# Side-chain changes in a minibinder against an archaeal protein

The target is a formylmethanofuran dehydrogenase subunit E domain-containing protein from unclassified Candidatus Bathyarchaeota.

Target sequence: MGASENNITLFIFRNTIPLRPEHPKPRTLSEELLREAKEFHGHRGPFLTLGLRVGLAALRLLDAEGWFDLRCQVRLPLRVPETCLLDGIQLSTGCTLGKRNIEVEEGEGVEARFEKRAGGRLLIKVRPQTLSFIEETLSRGCEGAMEVVRYLIEAPDEELFTVQRGRRSMGP

Starting binder sequence: EEERLELEAKKYKAQQRLKELKRIYKRLKKSKGSKSKVLRRLLKFRYQAIKEIIKDLEEEEEELEE

Co-folded model of the target and the binder:
């Protein structure tokens, strides 16, 4: 069994060949994506849904294929339910812990920084009011969670988060 | 110019969304139950979010005047 452990290490070291996906990640929040997210995550919660929206926005704004041409760093409270957002970002963008193109660190709010391999950077900050509203709804039990999820599916991006280009800060 | 017209269009859309939210809220005021309470809270939250969007757009318009 020692040979297989060595092979895993050598494979990672030799992975210099460009990866080409069969197709780009979808850029819309389709029923298929929602179904895939529920099946992977186990249920369709607010933070999972918000993560899907953040990732889709990054794909559209950076004109990214997803999977291999994009990486991100996410700052958020390292606790459930906030960390469920990471599943949403991974599913929508194809940035995954296994490919090492998503990194996570602790923070008070929710921020996601994206960088496309060919250049272009984004900072997406979830509005504090969005986070507070979700947290307040969840603190009252499961009541209203479905209505919040429906809103998160349908809302325009600008109601949920702000976007800044990474070259220059435009202020808060 | 083109940027100024784009900002005006975005602001107009946001204002129309505020008007629609007010109408929906008036219809929900007579409802009872926990679902109606959550929906009313959601509409109040959305109203505030859209007002902040309009404020941001107005600040962008001021910057273009310079």
């Amino acid at each position: 069994m020692g040979a297989s452990e060595n092979n895993i290490t050598l494979f990672i070291f030799r992975n210099t060949i460009p990866l080409r996906p069969e197709h780009p990640k979808p850029r819309t929040l389709s029923e298929e994506l929602l179904r895939e997210a529920k099946e992977f995550h186990g249920h369709r919660g607010p933070f999972l849904t918000l993560g899907l929206r953040v990732g889709l926005a990054a794909l559209r704004l950076l004109d990214a294929e997803g999977w291999f041409d994009l990486r991100c760093q996410v700052r958020l409270p390292l606790r459930v339910p906030e960390t469920c957002l990471l599943d949403g970002i991974q599913l929508s963008t194809g940035c995954t812990l296994g490919k090492r193109n998503i990194e996570v660190e602790e923070g008070e709010g929710v921020e996601a920084r994206f960088e496309k391999r060919a250049g272009g950077r984004l900072l997406i900050k979830v509005r504090p009011q969005t986070l507070s509203f979700i947290e307040e709804t969840l603190s009252r039990g499961c009541e209203g969670a479905m209505e919040v999820v429906r809103y998160l599916i349908e809302a325009p991006d600008e109601e949920l988060f702000t976007v800044q280009r990474g070259r220059r800060s435009m202020g808060p | 110019e083109e940027e100024r017209l784009e900002l005006e269009a975005k602001k107009y859309k946001a204002q129309q969304r505020l008007k629609e939210l007010k109408r929906i809220y008036k219809r929900l005021k007579k409802s009872k139950g926990s679902k109606s309470k959550v929906l009313r809270r959601l509409l109040k939250f959305r109203y505030q979010a859209i007002k902040e969007i309009i404020k941001d757009l107005e600040e962008e318009e001021e910057e273009l005047e310079e």

All structures and outcomes here are computed, so each verdict describes the quality of a predicted interface and has not been checked by experiment.

## 1. Variant I53V

Binder Ile53, in helix 2, rests against target Glu158 and Glu159. Shortening it to valine has a positive predicted effect, and the variant becomes the running best. Valine keeps both contacts, while binder Arg46 now lies against Glu159, already its salt-bridge partner. The helix may settle differently, but the contacts do not clearly explain the gain.

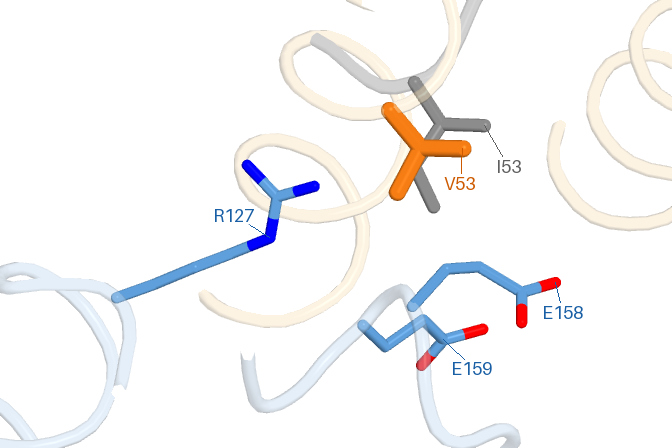
I53V beside target Arg127, Glu158 and Glu159, with the old side chain gray, the new one orange and target residues blue. Each close-up shows one of several predicted models, with close polar atoms joined by dashes; a bond that most other predictions lack is treated as absent in the text.

## 2. Variant A49Y

Binder Ala49, in helix 2, only grazes target Glu159. With tyrosine in its place, the predicted effect is strongly negative, and alanine stays. The binder can no longer be placed reliably on the target, leaving no new contacts to interpret. An aromatic ring is probably too bulky for this space.

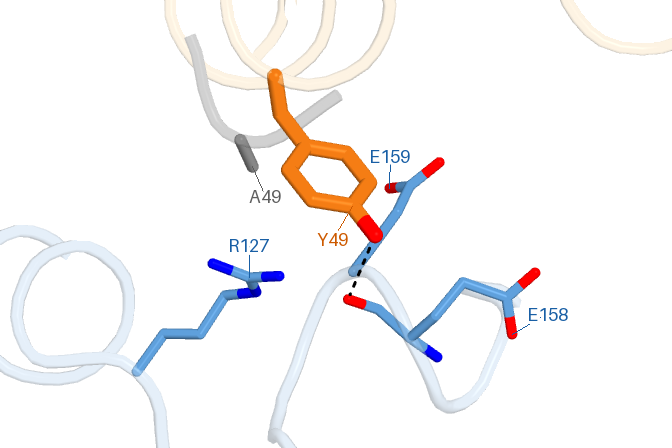
A49Y with target Arg127, Glu158 and Glu159.

## 3. Variant V53F

Phenylalanine replaces binder Val53, which contacts target Glu158 and Glu159. The predicted effect is neutral, so valine remains. The ring touches Glu158 alone, and binder Ala49 gains close contact with Glu159 as binder Arg46 loses its packing there. These shifts may roughly cancel.

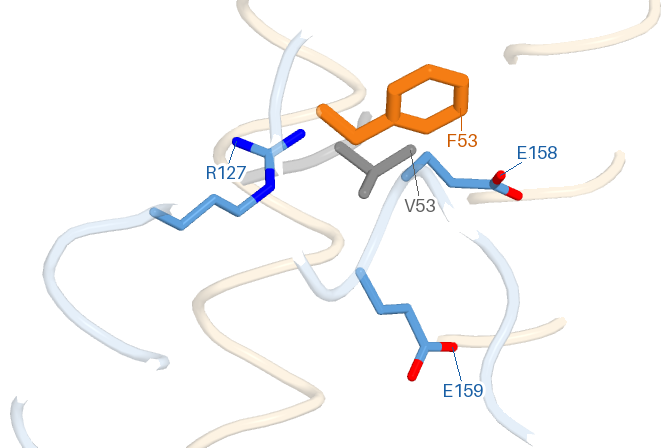
V53F with target Arg127, Glu158 and Glu159.

## 4. Variant E3D

Binder Glu3, near the start of helix 1, has no lasting contact with the target. Changing it to aspartate is neutral in the prediction, and the running best stands. Asp3 also finds no partner, which likely explains why shortening this acidic side chain matters little.

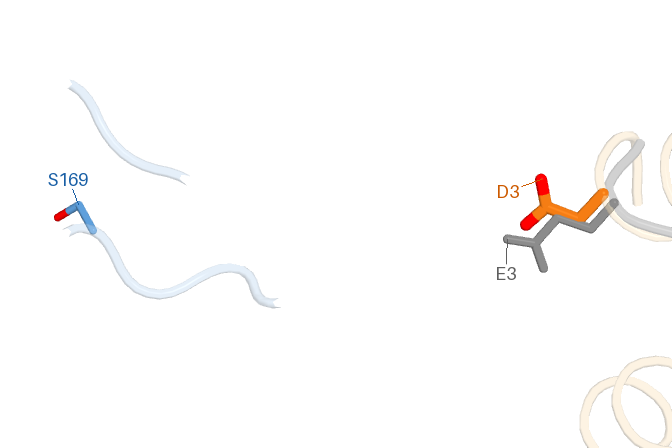
E3D with target Ser169.

## 5. Variant R17Y

From helix 1, binder Arg17 forms salt bridges with target Glu158 and Glu159. Substituting tyrosine has a negative predicted effect, so arginine is retained. Tyr17 makes no consistent contact with the target. The likely cost is the loss of a long, positively charged side chain that complements these neighboring carboxylates.

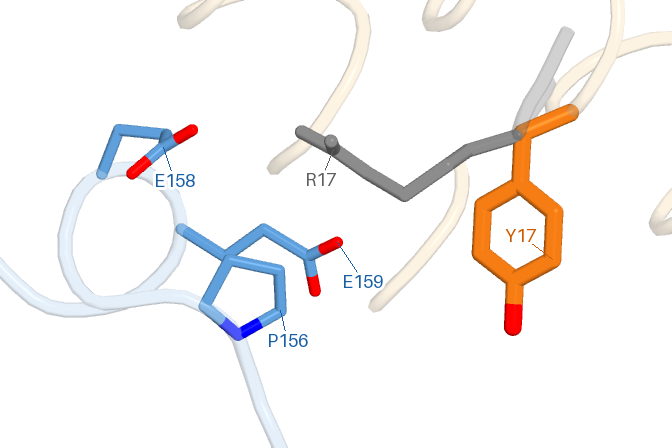
R17Y with target Pro156, Glu158 and Glu159.

## 6. Variant L21V and V38I

Two binder residues change together: Leu21 in helix 1, which does not engage the target, and Val38 in helix 2, which lies against target Glu143, Gly144 and Glu147. The predicted effect is positive, and both mutations enter the running best.

Val21 stays out of the interface, while Ile38 contacts Gly144 and Glu147. Glycine leaves its backbone accessible, and the larger isoleucine may cover that surface better. However, Val21 could alter the binder's own packing, and neither mutation is tested alone.

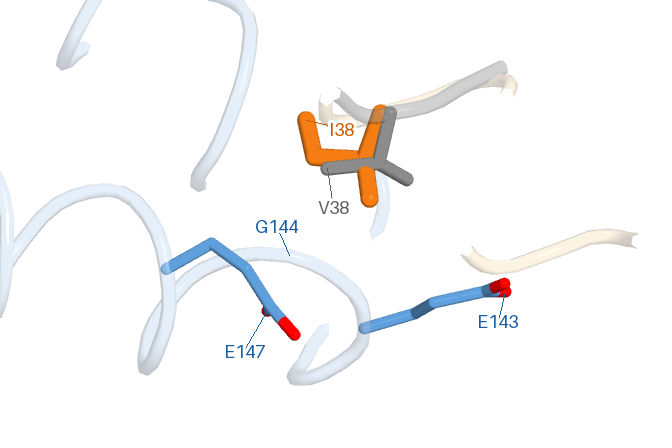
V38I with target Glu143, Gly144 and Glu147.

## 7. Variant R17H and I50F

Histidine replaces binder Arg17, which touches target Pro156 and pairs with Glu158 and Glu159. Phenylalanine replaces binder Ile50, which meets Glu159 from helix 2. Together they have a strongly negative predicted effect and are discarded.

No trustworthy arrangement of the complex emerges. Histidine, shorter and mostly uncharged, probably cannot maintain the salt bridges, and phenylalanine may crowd the same acidic patch. Their separate shares of the loss are unknown.

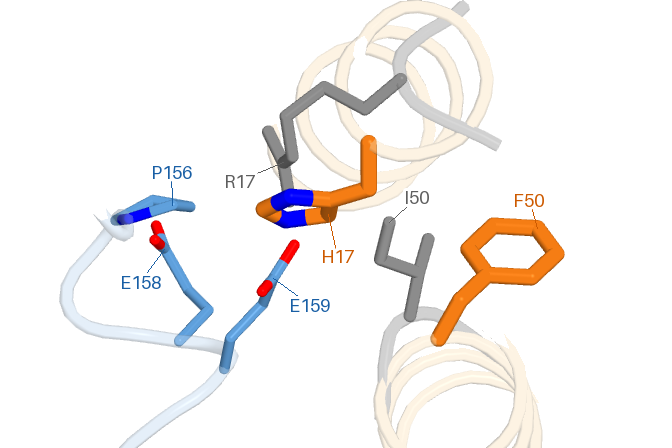
R17H and I50F with target Pro156, Glu158 and Glu159.

## 8. Variant Y47H

Binder Tyr47 belongs to helix 2 but has no regular partner on the target. The predicted effect of histidine here is neutral, and tyrosine is kept. His47 makes no persistent contact either, suggesting that this position faces away from the interface.

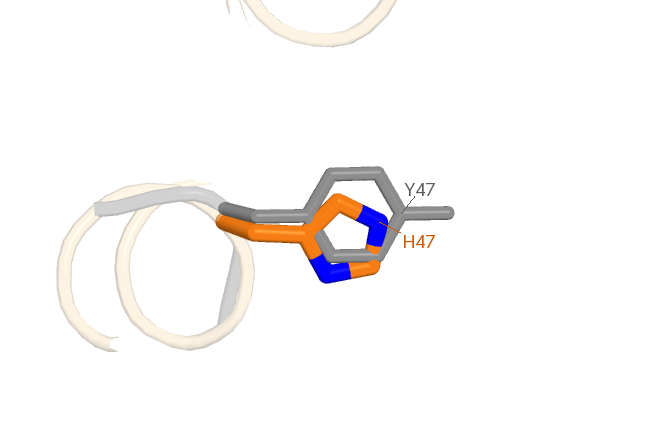
Y47H, with no target residue near enough to draw.

## 9. Variant E52D

Aspartate replaces binder Glu52, a helix 2 residue that brushes target Arg127 and Gln129. This proves neutral in the prediction and is not carried forward. Asp52 does form a hydrogen bond with Gln129, but an exposed polar group can also bond to water, which may be why the new contact adds little.

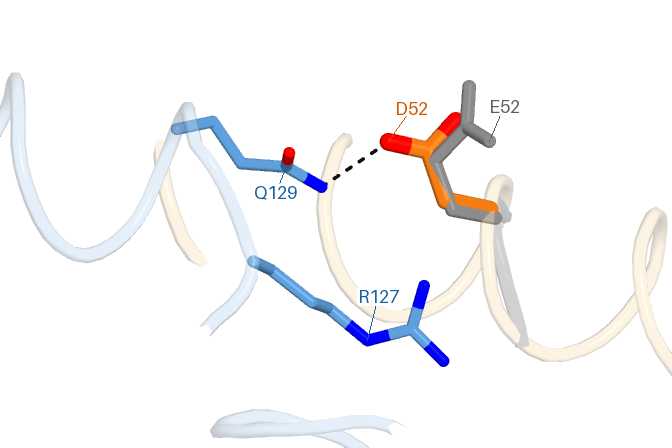
E52D with target Arg127 and Gln129.

## 10. Variant A49V

Binder Ala49, still in only glancing contact with target Glu159, now becomes valine. The predicted effect is positive, and A49V joins the running best. Val49 sits firmly against Glu159. Taken with the tyrosine variant, this suggests a small gap that alanine underfills, valine fits and a large ring overfills.

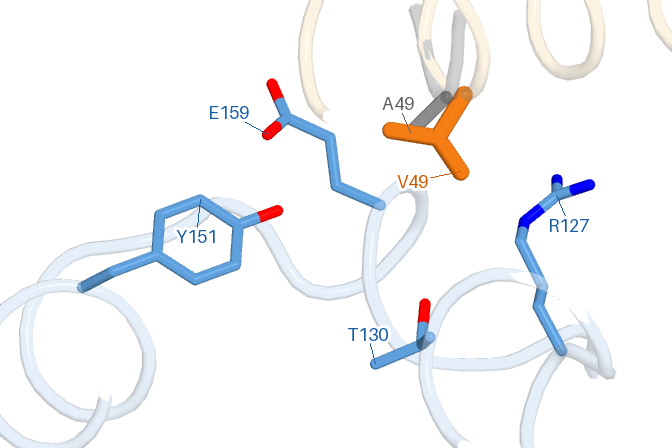
A49V with target Arg127, Thr130, Tyr151 and Glu159.

## 11. Variant K37R

In helix 2, binder Lys37 makes no sustained contact with the target. Exchanging it for arginine gives a neutral predicted effect, leaving the running best unchanged. Arg37 preserves the charge and picks up no partner, so the target presumably meets much the same surface.

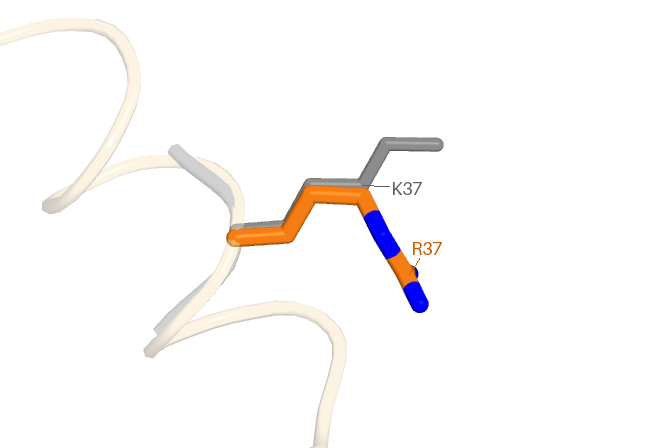
K37R, with no target residue within drawing range.

## 12. Variant D56E

Binder Asp56, in helix 2, forms a salt bridge with target Arg127. When it is lengthened to glutamate, the predicted effect is neutral, and aspartate stays. Glu56 makes the same bridge, probably because the flexible arginine can reach a carboxylate at either distance.

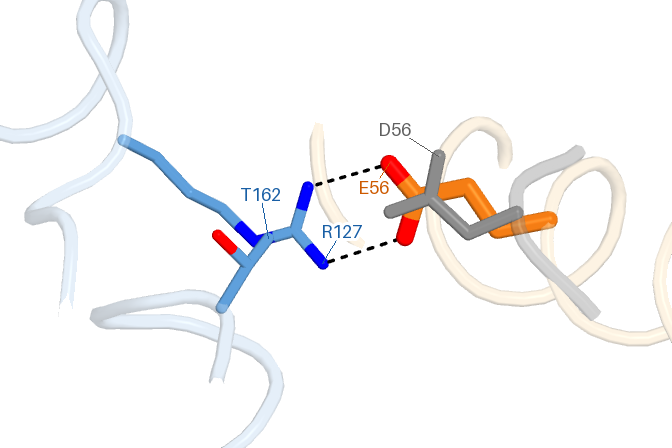
D56E with target Arg127 and Thr162.

## 13. Variant L42R and V53A

Binder Leu42, in helix 2, nestles against the target aromatics Phe133 and Tyr151, while binder Val53 now contacts target Glu158. They become arginine and alanine, respectively. The predicted effect is negative by a wide margin, and neither is kept.

Arg42 still touches Phe133 and gains a salt bridge to target Glu147, but loses Tyr151. Ala53 retains Glu158. Elsewhere, binder Val49 gains contact with target Gln129, binder Ile38 leaves target Gly144 and Glu147, and binder Arg41 leaves Phe133. Putting a charge on the aromatic patch plausibly disturbs the surrounding packing, although V53A may share responsibility.

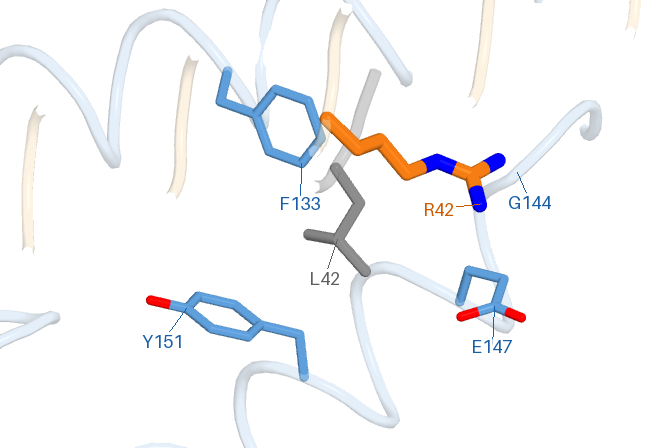
L42R with target Phe133, Gly144, Glu147 and Tyr151.

## 14. Variant E8R

This mutation reverses the charge of binder Glu8, a helix 1 residue with no stable hold on the target. Its predicted effect is neutral, and glutamate remains. Arg8 gains no contact, suggesting that extra positive charge does little unless it reaches the target's acidic residues.

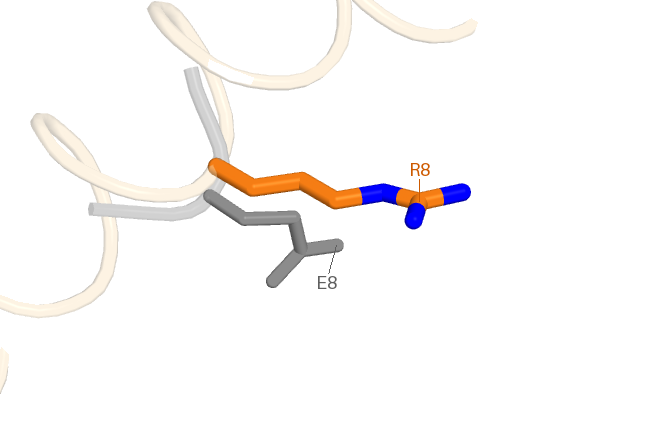
E8R, with no target residue close enough to show.

## 15. Variant S34K and D56E

Lysine replaces binder Ser34, which skims target Glu143 from helix 2, and glutamate again replaces binder Asp56, the partner of target Arg127. The pair has a neutral predicted effect and is not adopted.

Lys34 likewise only skims Glu143, Glu56 keeps the salt bridge, and binder Leu39 gains contact with target Glu147. Since D56E alone is neutral, S34K probably contributes little too. Nearby opposite charges do not necessarily form a bridge.

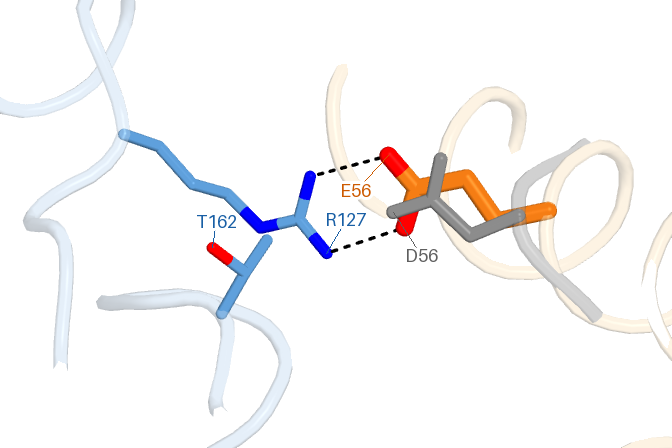
D56E with target Arg127 and Thr162.

## 16. Variant K13G and Q48G

Binder Lys13 in helix 1 and Gln48 in helix 2, neither in regular contact with the target, both become glycine. The predicted effect is neutral, so the running best holds.

Gly13 remains unengaged, Gly48 lightly touches target Gln129, and binder Val49 gains both packing and a backbone hydrogen bond with Gln129. Glycine generally destabilizes helices, which might offset these added contacts.

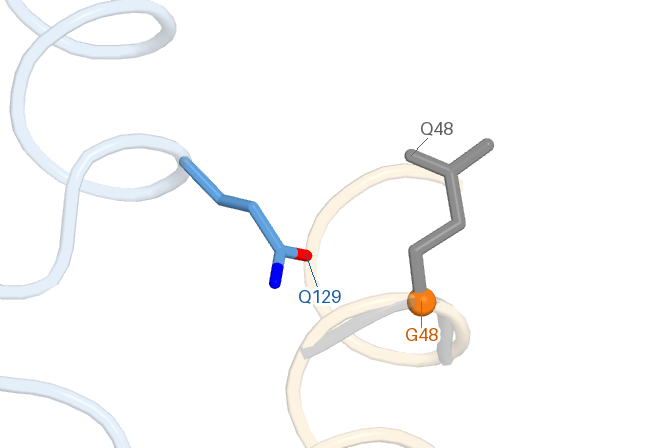
Q48G with target Gln129.

## The final design

The overall best design is variant 10, which carries L21V, V38I, A49V and I53V. Their combined predicted effect relative to the start is strongly positive, and the interface is modelled with confidence.

Final binder sequence: EEERLELEAKKYKAQQRLKEVKRIYKRLKKSKGSKSKILRRLLKFRYQVIKEVIKDLEEEEEELEE

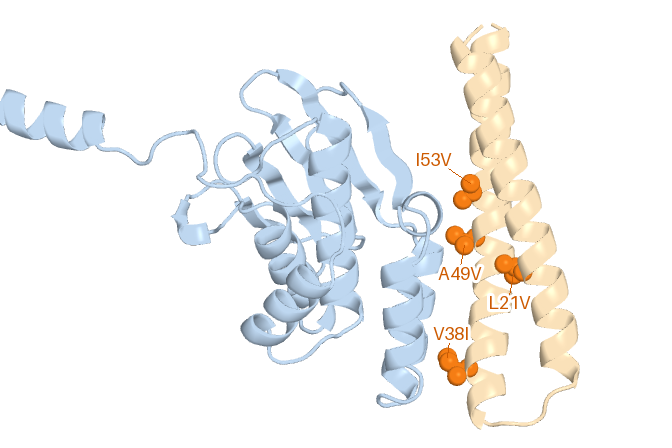
The whole final complex, with the target pale blue, the binder pale orange and side chains that differ from the start as orange spheres.

## What this target wants from a binder

The predictions favor a hydrophobic stripe along binder helix 2. Binder Leu42 and Phe45 cover target Phe133 and Tyr151, with Phe45 also reaching Gln129 and Thr130. Binder Ile38 meets target Gly144 and Glu147, while binder Val49, Ile50 and Val53 lie along the Glu158 and Glu159 patch. Valine is favored at position 49, and either valine or phenylalanine suits position 53.

Around this stripe, the models favor complementary charges: binder Arg17 for target Glu158 and Glu159, binder Arg46 for Glu159, and either acidic residue at binder position 56 for target Arg127. Binder Arg41 also leans on target Phe133 and Arg140, despite the latter's like charge. The roles of Arg41, Phe45 and Arg46 rest on modelled contacts alone, since none is mutated.

The predictions disfavor tyrosine at binder positions 17 and 49. They also caution against His17, Phe50, Arg42 and Ala53, though these appear only in paired mutations. Single changes outside the interface, at binder positions 3, 8, 37 and 47, offer no predicted gain.